# Designing a minibinder for a Streptomyces SRPBCC domain-containing protein

Target sequence: MPEDTLQPHGFTVHRTYPATTQEVFDAFLAVYGPQPEEWVLESQLDLRPGGRWWLRFAPPGVEPFTEDRRLTVVDPPGLLRYTARIDAPGNPAYETDVTLELTATPDGQTRLALTQTGFPDSELARIFEENWPGVLELAAQRLA

Starting binder: MRKDRIYIKLLGKEFQVDVLVDEEKGKVKILDIEPLDPNETVTDSDKYFIGFLVFFNQFKIINR

Predicted starting complex, target first:
Amino acid sequence: MPEDTLQPHGFTVHRTYPATTQEVFDAFLAVYGPQPEEWVLESQLDLRPGGRWWLRFAPPGVEPFTEDRRLTVVDPPGLLRYTARIDAPGNPAYETDVTLELTATPDGQTRLALTQTGFPDSELARIFEENWPGVLELAAQRLA
Amino acid sequence: MRKDRIYIKLLGKEFQVDVLVDEEKGKVKILDIEPLDPNETVTDSDKYFIGFLVFFNQFKIINR
């Protein structure tokens, strides 16, 4: 445990979609579009390298909070990379790095790989890893 | 609607979470959160993480 306190923790999750890489890329962005009746109260996106992606979230039962992202790589349809500042109540803020990779499969589907790193401990990383399949399911619902 | 009880482990604590499941709308509402260890409390940090876990896992909870 002490040897791991200075190393960032992270994970990769995977999902395949029956859609093109451009369609999946657009669906991923749209999951974080304004949806005040659901969970995204506000979304401001400057989709370019160095741009900001500012989000205000309020899932049912959760007080509104913001997430501040900075885009570092914007290479549609196959690659998006951004930092995300995590500022959860009662926890020190920390910055993570998110990489979204989309690869066309031979049968015309898209394989998504999402990697997030920079968590200060493994339990925080596991919480986010458990949540990502739900986010990716929201993308799938937009593609249906 | 259906009442259900789920158990969530977070950051060394375990919680009993009572929920109301709206199967028609596909939504889950948290009714109550209690720690399994009576010497623990439910903090704002716990509510934040539990709220997101329930939200992003609604379809699993609905289909239990």
């Amino acid at each position: 445990m002490p040897e791991d306190t200075l190393q960032p923790h992270g994970f990769t999750v995977h999902r395949t979609y029956p859609a093109t890489t451009q369609e999946v890329f657009d669906a991923f962005l749209a999951v974080y579009g304004p949806q005040p009746e659901e969970w995204v109260l506000e979304s401001q996106l400057d989709l370019r390298p160095g741009g900001r992606w500012w989000l205000r979230f309020a899932p049912p039962g959760v007080e509104p909070f913001t997430e501040d992202r900075r885009l570092t790589v914007v290479d549609p349809p196959g690659l998006l990379r951004y930092t995300a500042r995590i500022d959860a109540p009662g926890n020190p803020a920390y910055e993570t790095d998110v990489t979204l990779e989309l690869t066309a499969t031979p049968d015309g589907q898209t394989r998504l790989a999402l990697t997030q790193t920079g968590f200060p401990d493994s339990e925080l990383a596991r919480i986010f890893e458990e949540n990502w399949p739900g986010v990716l399911e929201l993308a799938a619902q937009r593609l249906a | 609607m259906r009442k259900d009880r789920i158990y969530i482990k977070l950051l060394g604590k375990e919680f009993q979470v009572d929920v109301l499941v709206d199967e028609e709308k596909g939504k889950v509402k948290i009714l109550d959160i209690e720690p399994l260890d009576p010497n623990e409390t439910v903090t704002d940090s716990d509510k934040y993480f539990i709220g997101f876990l329930v939200f992003f896992n609604q379809f699993k909870i609905i289909n239990r």

All structures and binding outcomes here are computed predictions, and none has been measured.

## Trial 1: phenylalanine 55 to glutamate

Changing phenylalanine 55, in the binder's helix, to glutamate is predicted to impair binding severely. The phenylalanine rests against the target's Trp39, Pro59 and Pro60, all nonpolar rings. The variant cannot be placed on the target with confidence, plausibly because a carboxylate would give up its water there and find no compensating charge. The starting design remains the current lead.

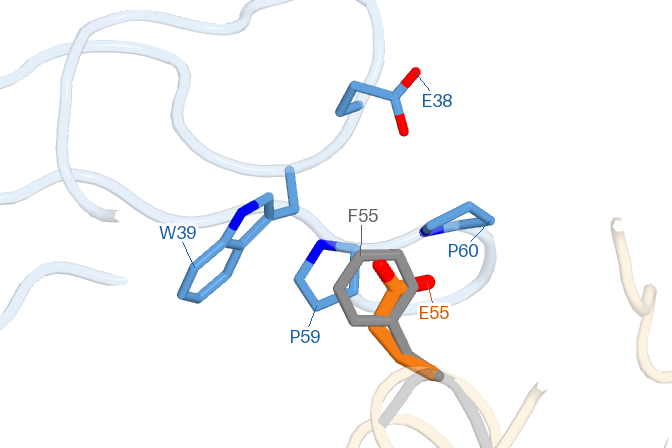
Phenylalanine 55 to glutamate, laid onto the earlier pose near Trp39, Pro59 and Pro60, with the old side chain gray, the new one orange and target residues blue. Only one of the repeated predictions is pictured each time, with dashes for its possible hydrogen bonds; the description keeps to bonds found in a majority of the models.

## Trial 2: leucine 10 to lysine

With lysine replacing leucine 10 in the binder's first strand, predicted binding is sharply reduced. The leucine meets Ile127 on a target helix, whereas the lysine makes no consistent contact. Its charged tip probably favors solvent over a hydrocarbon neighbor. Leucine stays.

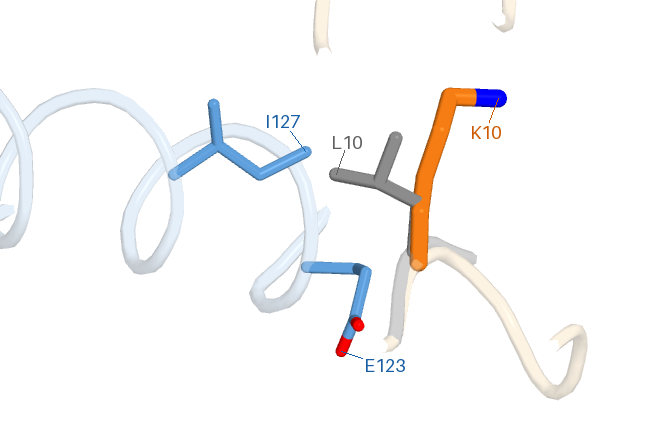
Leucine 10 to lysine, with the target's Glu123 and Ile127.

## Trial 3: phenylalanine 49 to leucine

Changing phenylalanine 49 in the binder's helix to leucine leaves predicted binding essentially unchanged. Both side chains touch the target's Leu124 and Ile127, so an aromatic ring seems unnecessary here.

Elsewhere, the binder's Lys29 and Ile30 engage the target loop at Pro60, while its Tyr48 loses Ala88 and Pro89 and its Phe55 loses Pro59. These shifts may cancel out. The change is not kept.

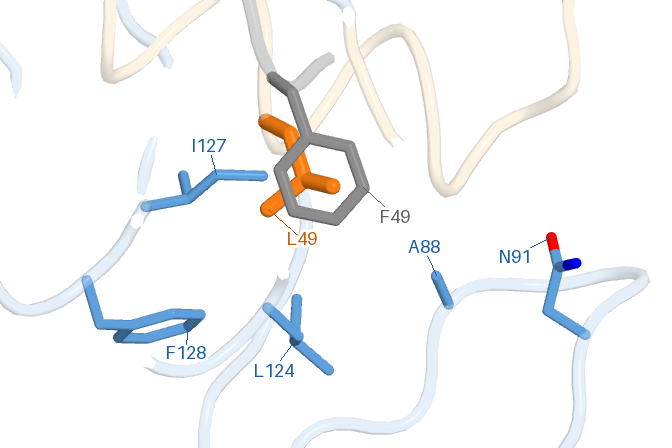
Phenylalanine 49 to leucine, with the target's Leu124, Ile127 and Phe128.

## Trial 4: tyrosine 48 to glutamine

Replacing tyrosine 48 in the binder's helix with glutamine is predicted to improve binding. The tyrosine touches the target's Phe65, Ala88 and Pro89, and the slimmer glutamine keeps only Phe65.

The binder's Phe55 loses Pro59, but its Lys29 now lies against the target's Pro60 and Gly61, and its Ile30 forms a backbone hydrogen bond with Pro60. Removing the bulky ring may let the binder settle more comfortably. Those same contacts appear in trial 3 without benefit, however, so they cannot be the whole explanation. This variant becomes the current lead.

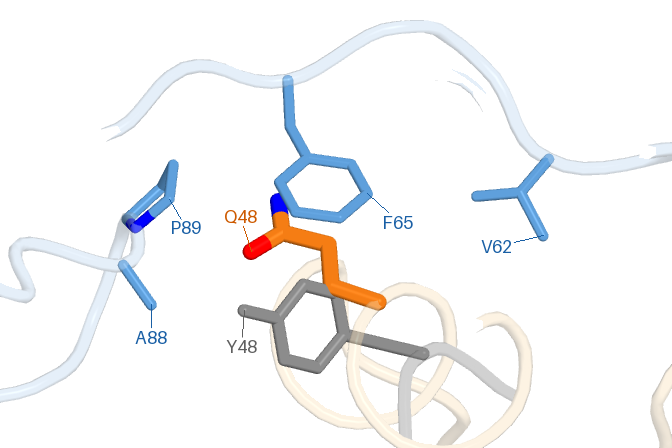
Tyrosine 48 to glutamine, with the target's Phe65, Ala88 and Pro89.

## Trial 5: leucine 10 to arginine

Changing the binder's leucine 10 to arginine brings a large predicted loss. In place of a design with leucine against the target's Ile127, the model offers no reliable arrangement of the complex. Together with the lysine result, this suggests that a long side chain cannot serve this nonpolar spot if it ends in a positive charge. The current lead stands.

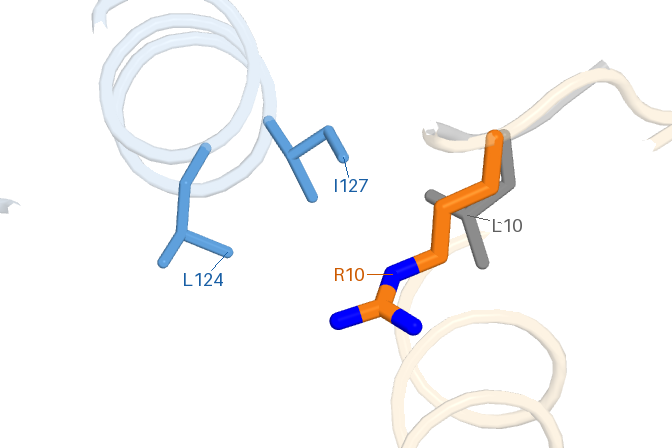
Leucine 10 to arginine, laid onto the earlier pose beside the target's Leu124 and Ile127.

## Trial 6: leucine 11 to arginine

With leucine 11, in a binder loop, changed to arginine, the design is much less likely to bind, by the model. In the current lead, this leucine touches the target's Glu123, Leu124 and Ile127, and a backbone hydrogen bond links it to Glu123. Arginine keeps all of this except Leu124, yet forms no salt bridge with the glutamate.

The binder's Lys29 and Ile30 also leave the target's Pro60 loop, although new contacts appear at Gly90, Val62 and Pro59. Arginine probably fits the nonpolar patch poorly and shifts the binder. It is dropped.

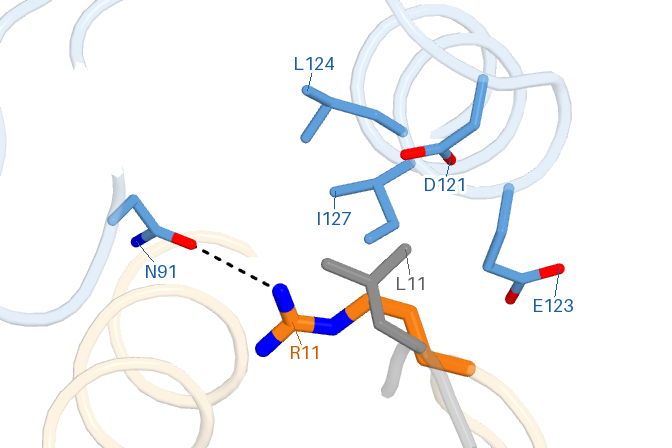
Leucine 11 to arginine, with the target's Glu123, Leu124 and Ile127.

## Trial 7: leucine 11 to histidine

Changing the binder's leucine 11 to histidine is predicted to be very harmful. The backbone hydrogen bond to the target's Glu123 survives, but the packing against Glu123, Leu124 and Ile127 disappears. Both replacements at this position keep that bond and lose Leu124, which suggests that leucine's value lies in its branched, nonpolar side chain. The current lead is retained.

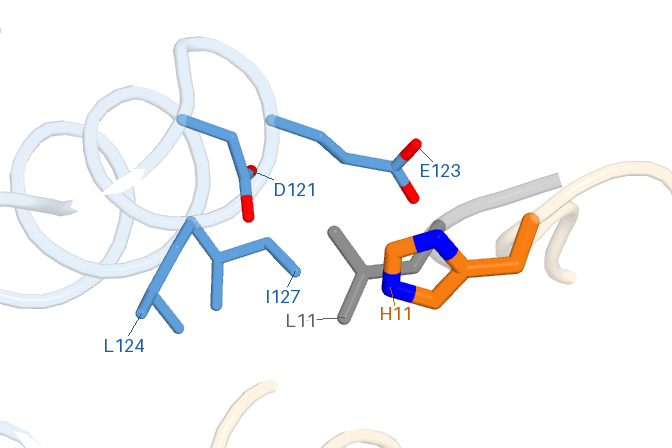
Leucine 11 to histidine, with the target's Glu123, Leu124 and Ile127.

## Trial 8: phenylalanine 49 to leucine

Phenylalanine 49 to leucine, now made in a binder carrying Gln48, gives a predicted gain. Here the phenylalanine touches the target's Leu124, Ile127 and Phe128, while leucine touches only Leu124. The binder's Leu53 takes up contact with Ile127, and its Ser45 comes against the target's Asn91.

The smaller side chain may let neighboring parts of the helix approach the target. This same change makes no difference beside Tyr48, so its effect appears to depend on the adjacent residue. The design with Gln48 and Leu49 becomes the current lead.

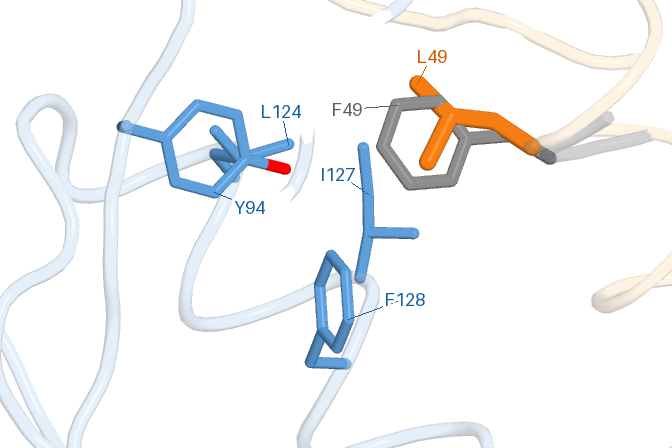
Phenylalanine 49 to leucine, with the target's Tyr94, Leu124, Ile127 and Phe128.

## Trial 9: phenylalanine 55 to leucine

With phenylalanine 55 changed to leucine, the binder is more likely to bind, by the model. The phenylalanine touches the target's Trp39 and Pro60. Leucine keeps only Trp39, and the binder's Asn57 gains a hydrogen bond to the target's Asn131.

Unlike glutamate, leucine preserves a nonpolar surface against the tryptophan, and its smaller size may let the helix adjust enough to form the new bond. Leu55 joins Gln48 and Leu49 in the current lead.

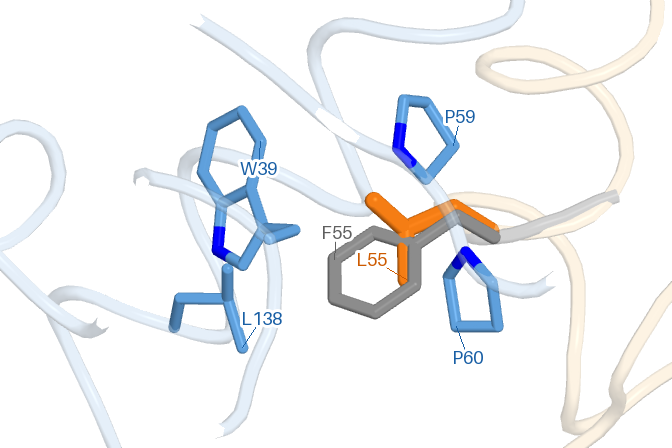
Phenylalanine 55 to leucine, with the target's Trp39, Pro59 and Pro60.

## Trial 10: phenylalanine 52 to tyrosine

Changing phenylalanine 52 in the binder's helix to tyrosine is predicted to impair binding greatly. The phenylalanine nestles among the target's Trp39, Phe57, Pro59 and Phe65. Tyrosine keeps Phe57 and Phe65 and hydrogen-bonds to Glu67, but loses Trp39 and Pro59. The binder's Leu55 picks up Pro59, while its Thr43 loses Gly90.

Accommodating the hydroxyl probably moves the ring out of its best position, and the new hydrogen bond does not appear to repay that cost. Phenylalanine stays.

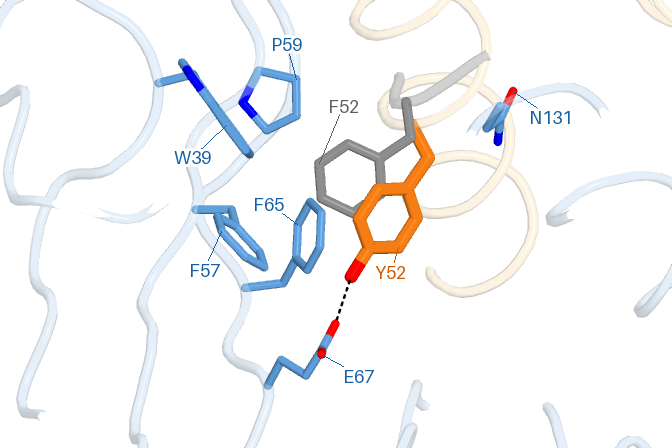
Phenylalanine 52 to tyrosine, with the target's Trp39, Phe57, Pro59, Phe65 and Glu67.

## Trial 11: glutamine 48 to tyrosine

When the binder's glutamine 48 goes back to tyrosine, predicted binding is greatly reduced. Glutamine touches only the target's Phe65, whereas tyrosine also reaches Ile86 and Phe128. The binder's Leu49 regains Ile127, but its Asn57 loses the hydrogen bond to Asn131.

As in trial 4, the ring makes broader contact and fares worse, perhaps because it props the helix in a less favorable position. Gln48 is kept.

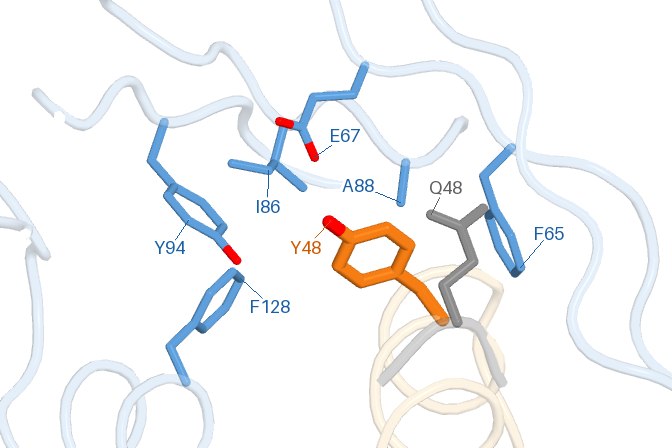
Glutamine 48 to tyrosine, with the target's Phe65, Ile86 and Phe128.

## Trial 12: asparagine 57 to aspartate

Changing asparagine 57 in the binder's helix to aspartate is predicted to be harmful. The asparagine hydrogen-bonds to the target's Asn131, while aspartate finds no lasting partner. Farther away, the binder's Thr43 loses Gly90 and its Ser45 loses a backbone hydrogen bond with Pro89.

Aspartate has nearly the same shape as asparagine, but its side chain cannot donate a hydrogen bond, and its charge may be repelled by the target's nearby Glu130. The change is discarded.

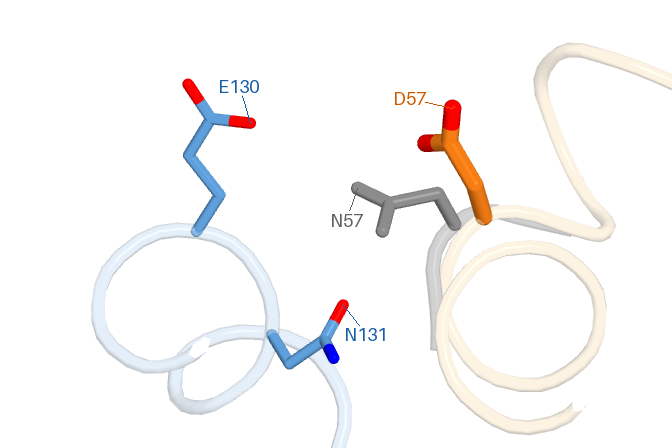
Asparagine 57 to aspartate, with the target's Glu130 and Asn131.

## Trial 13: lysine 47 to tyrosine

Replacing lysine 47 in the binder's helix with tyrosine brings a predicted loss. Either residue only grazes the target's Val62, so the ring adds no real packing, and the contacts do not explain the decline. Lysine stays.

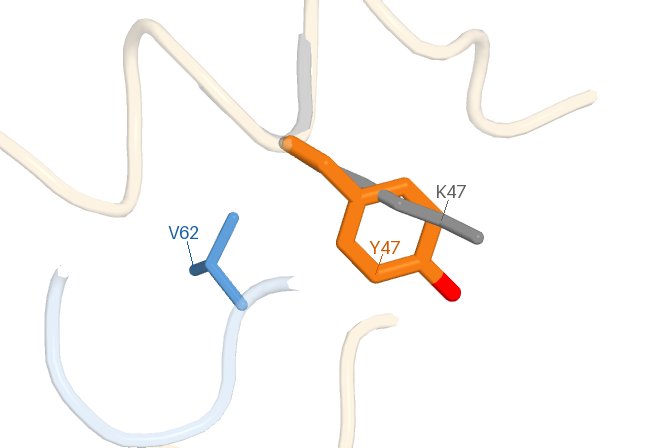
Lysine 47 to tyrosine, with the target's Val62.

## Trial 14: leucine 10 to methionine

Changing the binder's leucine 10 to methionine is predicted to be harmless. Methionine lies against the target's Ile127 just as leucine does. It is flexible like lysine and arginine but uncharged, which suggests that nonpolar character matters more here than exact shape. With nothing gained, the current lead keeps leucine.

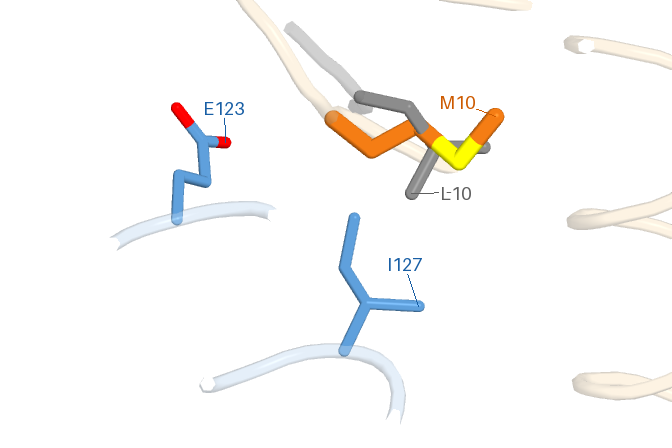
Leucine 10 to methionine, with the target's Glu123 and Ile127.

## Trial 15: glycine 51 to tryptophan

With glycine 51 in its helix changed to tryptophan, the binder is far less likely to bind, by the model. The glycine just brushes the target's Pro59 and Val62, and the variant yields no trustworthy bound structure. A lightly touching glycine need not mark a cavity to fill: the helix probably passes too close to this target loop to admit an indole ring. Glycine is retained.

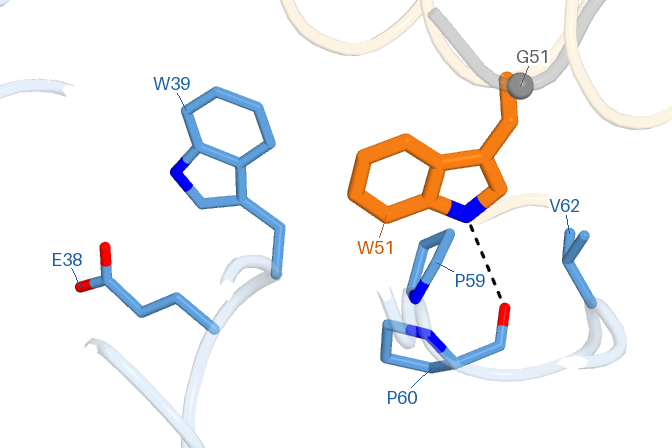
Glycine 51 to tryptophan, laid onto the earlier pose near the target's Trp39, Pro59, Pro60 and Val62.

## Trial 16: phenylalanine 52 to methionine

After the binder's phenylalanine 52 is changed to methionine, predicted binding is about the same. Methionine preserves the contacts with the target's Trp39, Phe57, Pro59 and Phe65. The binder's Thr43 contact with Gly90 and its Ser45 backbone bond with Pro89 are lost at no evident cost. Set beside the tyrosine result, this suggests that the pocket needs nonpolar filling more than an aromatic ring. The current lead is unchanged.

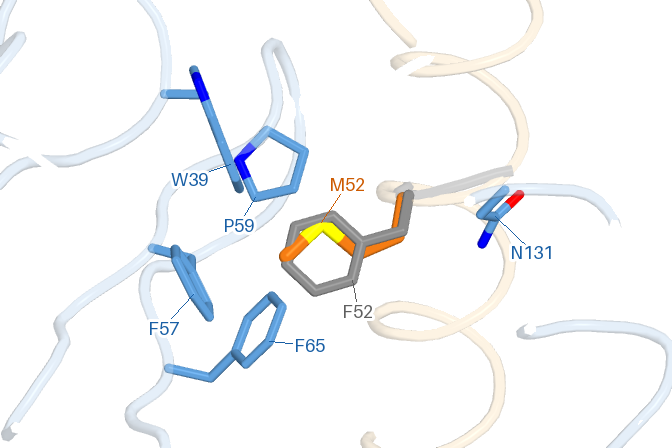
Phenylalanine 52 to methionine, with the target's Trp39, Phe57, Pro59 and Phe65.

## The final design

The best design comes from trial 9 and carries tyrosine 48 to glutamine, phenylalanine 49 to leucine and phenylalanine 55 to leucine. It is predicted to bind far better than the starting design, and its interface is modelled with confidence.

Final binder: MRKDRIYIKLLGKEFQVDVLVDEEKGKVKILDIEPLDPNETVTDSDKQLIGFLVLFNQFKIINR

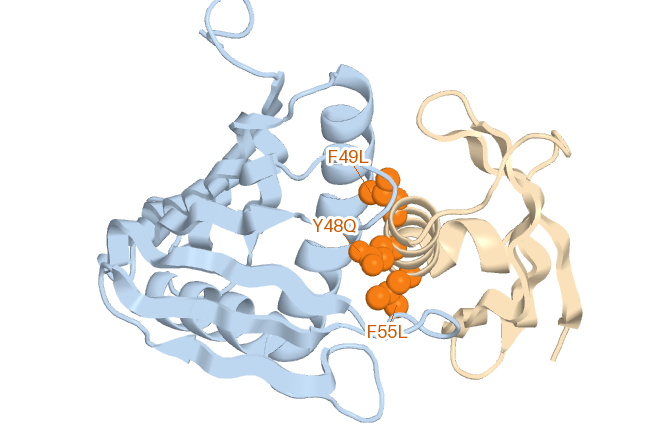
The whole final complex, with the target pale blue, the binder pale orange and the side chains that differ from the start as orange spheres.

## What this target wants from a binder

The predictions favor nonpolar side chains of moderate size on two target surfaces. At Leu124 and Ile127, they favor leucine or methionine at binder position 10 and leucine at 11 and 49. Around Trp39, Phe57, Pro59 and Phe65, they favor phenylalanine or methionine at binder position 52 and leucine at 55. The binder's Phe56, never varied, also touches Trp39 and reaches the target helix at Asn131, Gly134 and Val135.

Among polar residues, the predictions favor glutamine at binder position 48, against the target's Phe65, and asparagine at 57, bonded to Asn131. The modelled interface also includes a salt bridge from the binder's Lys27 to Glu38 and backbone bonds from its Ile30 and Ser45 to Pro60 and Pro89, though these binder residues are untested.

The predictions disfavor charged residues at binder positions 10, 11, 55 and 57, histidine at 11, tyrosine at 47, 48 and 52, and tryptophan in place of Gly51. Every predicted gain comes from trading an aromatic ring in the helix for a smaller, uncharged side chain, so the fit of the whole helix appears to matter more than how much any single residue touches.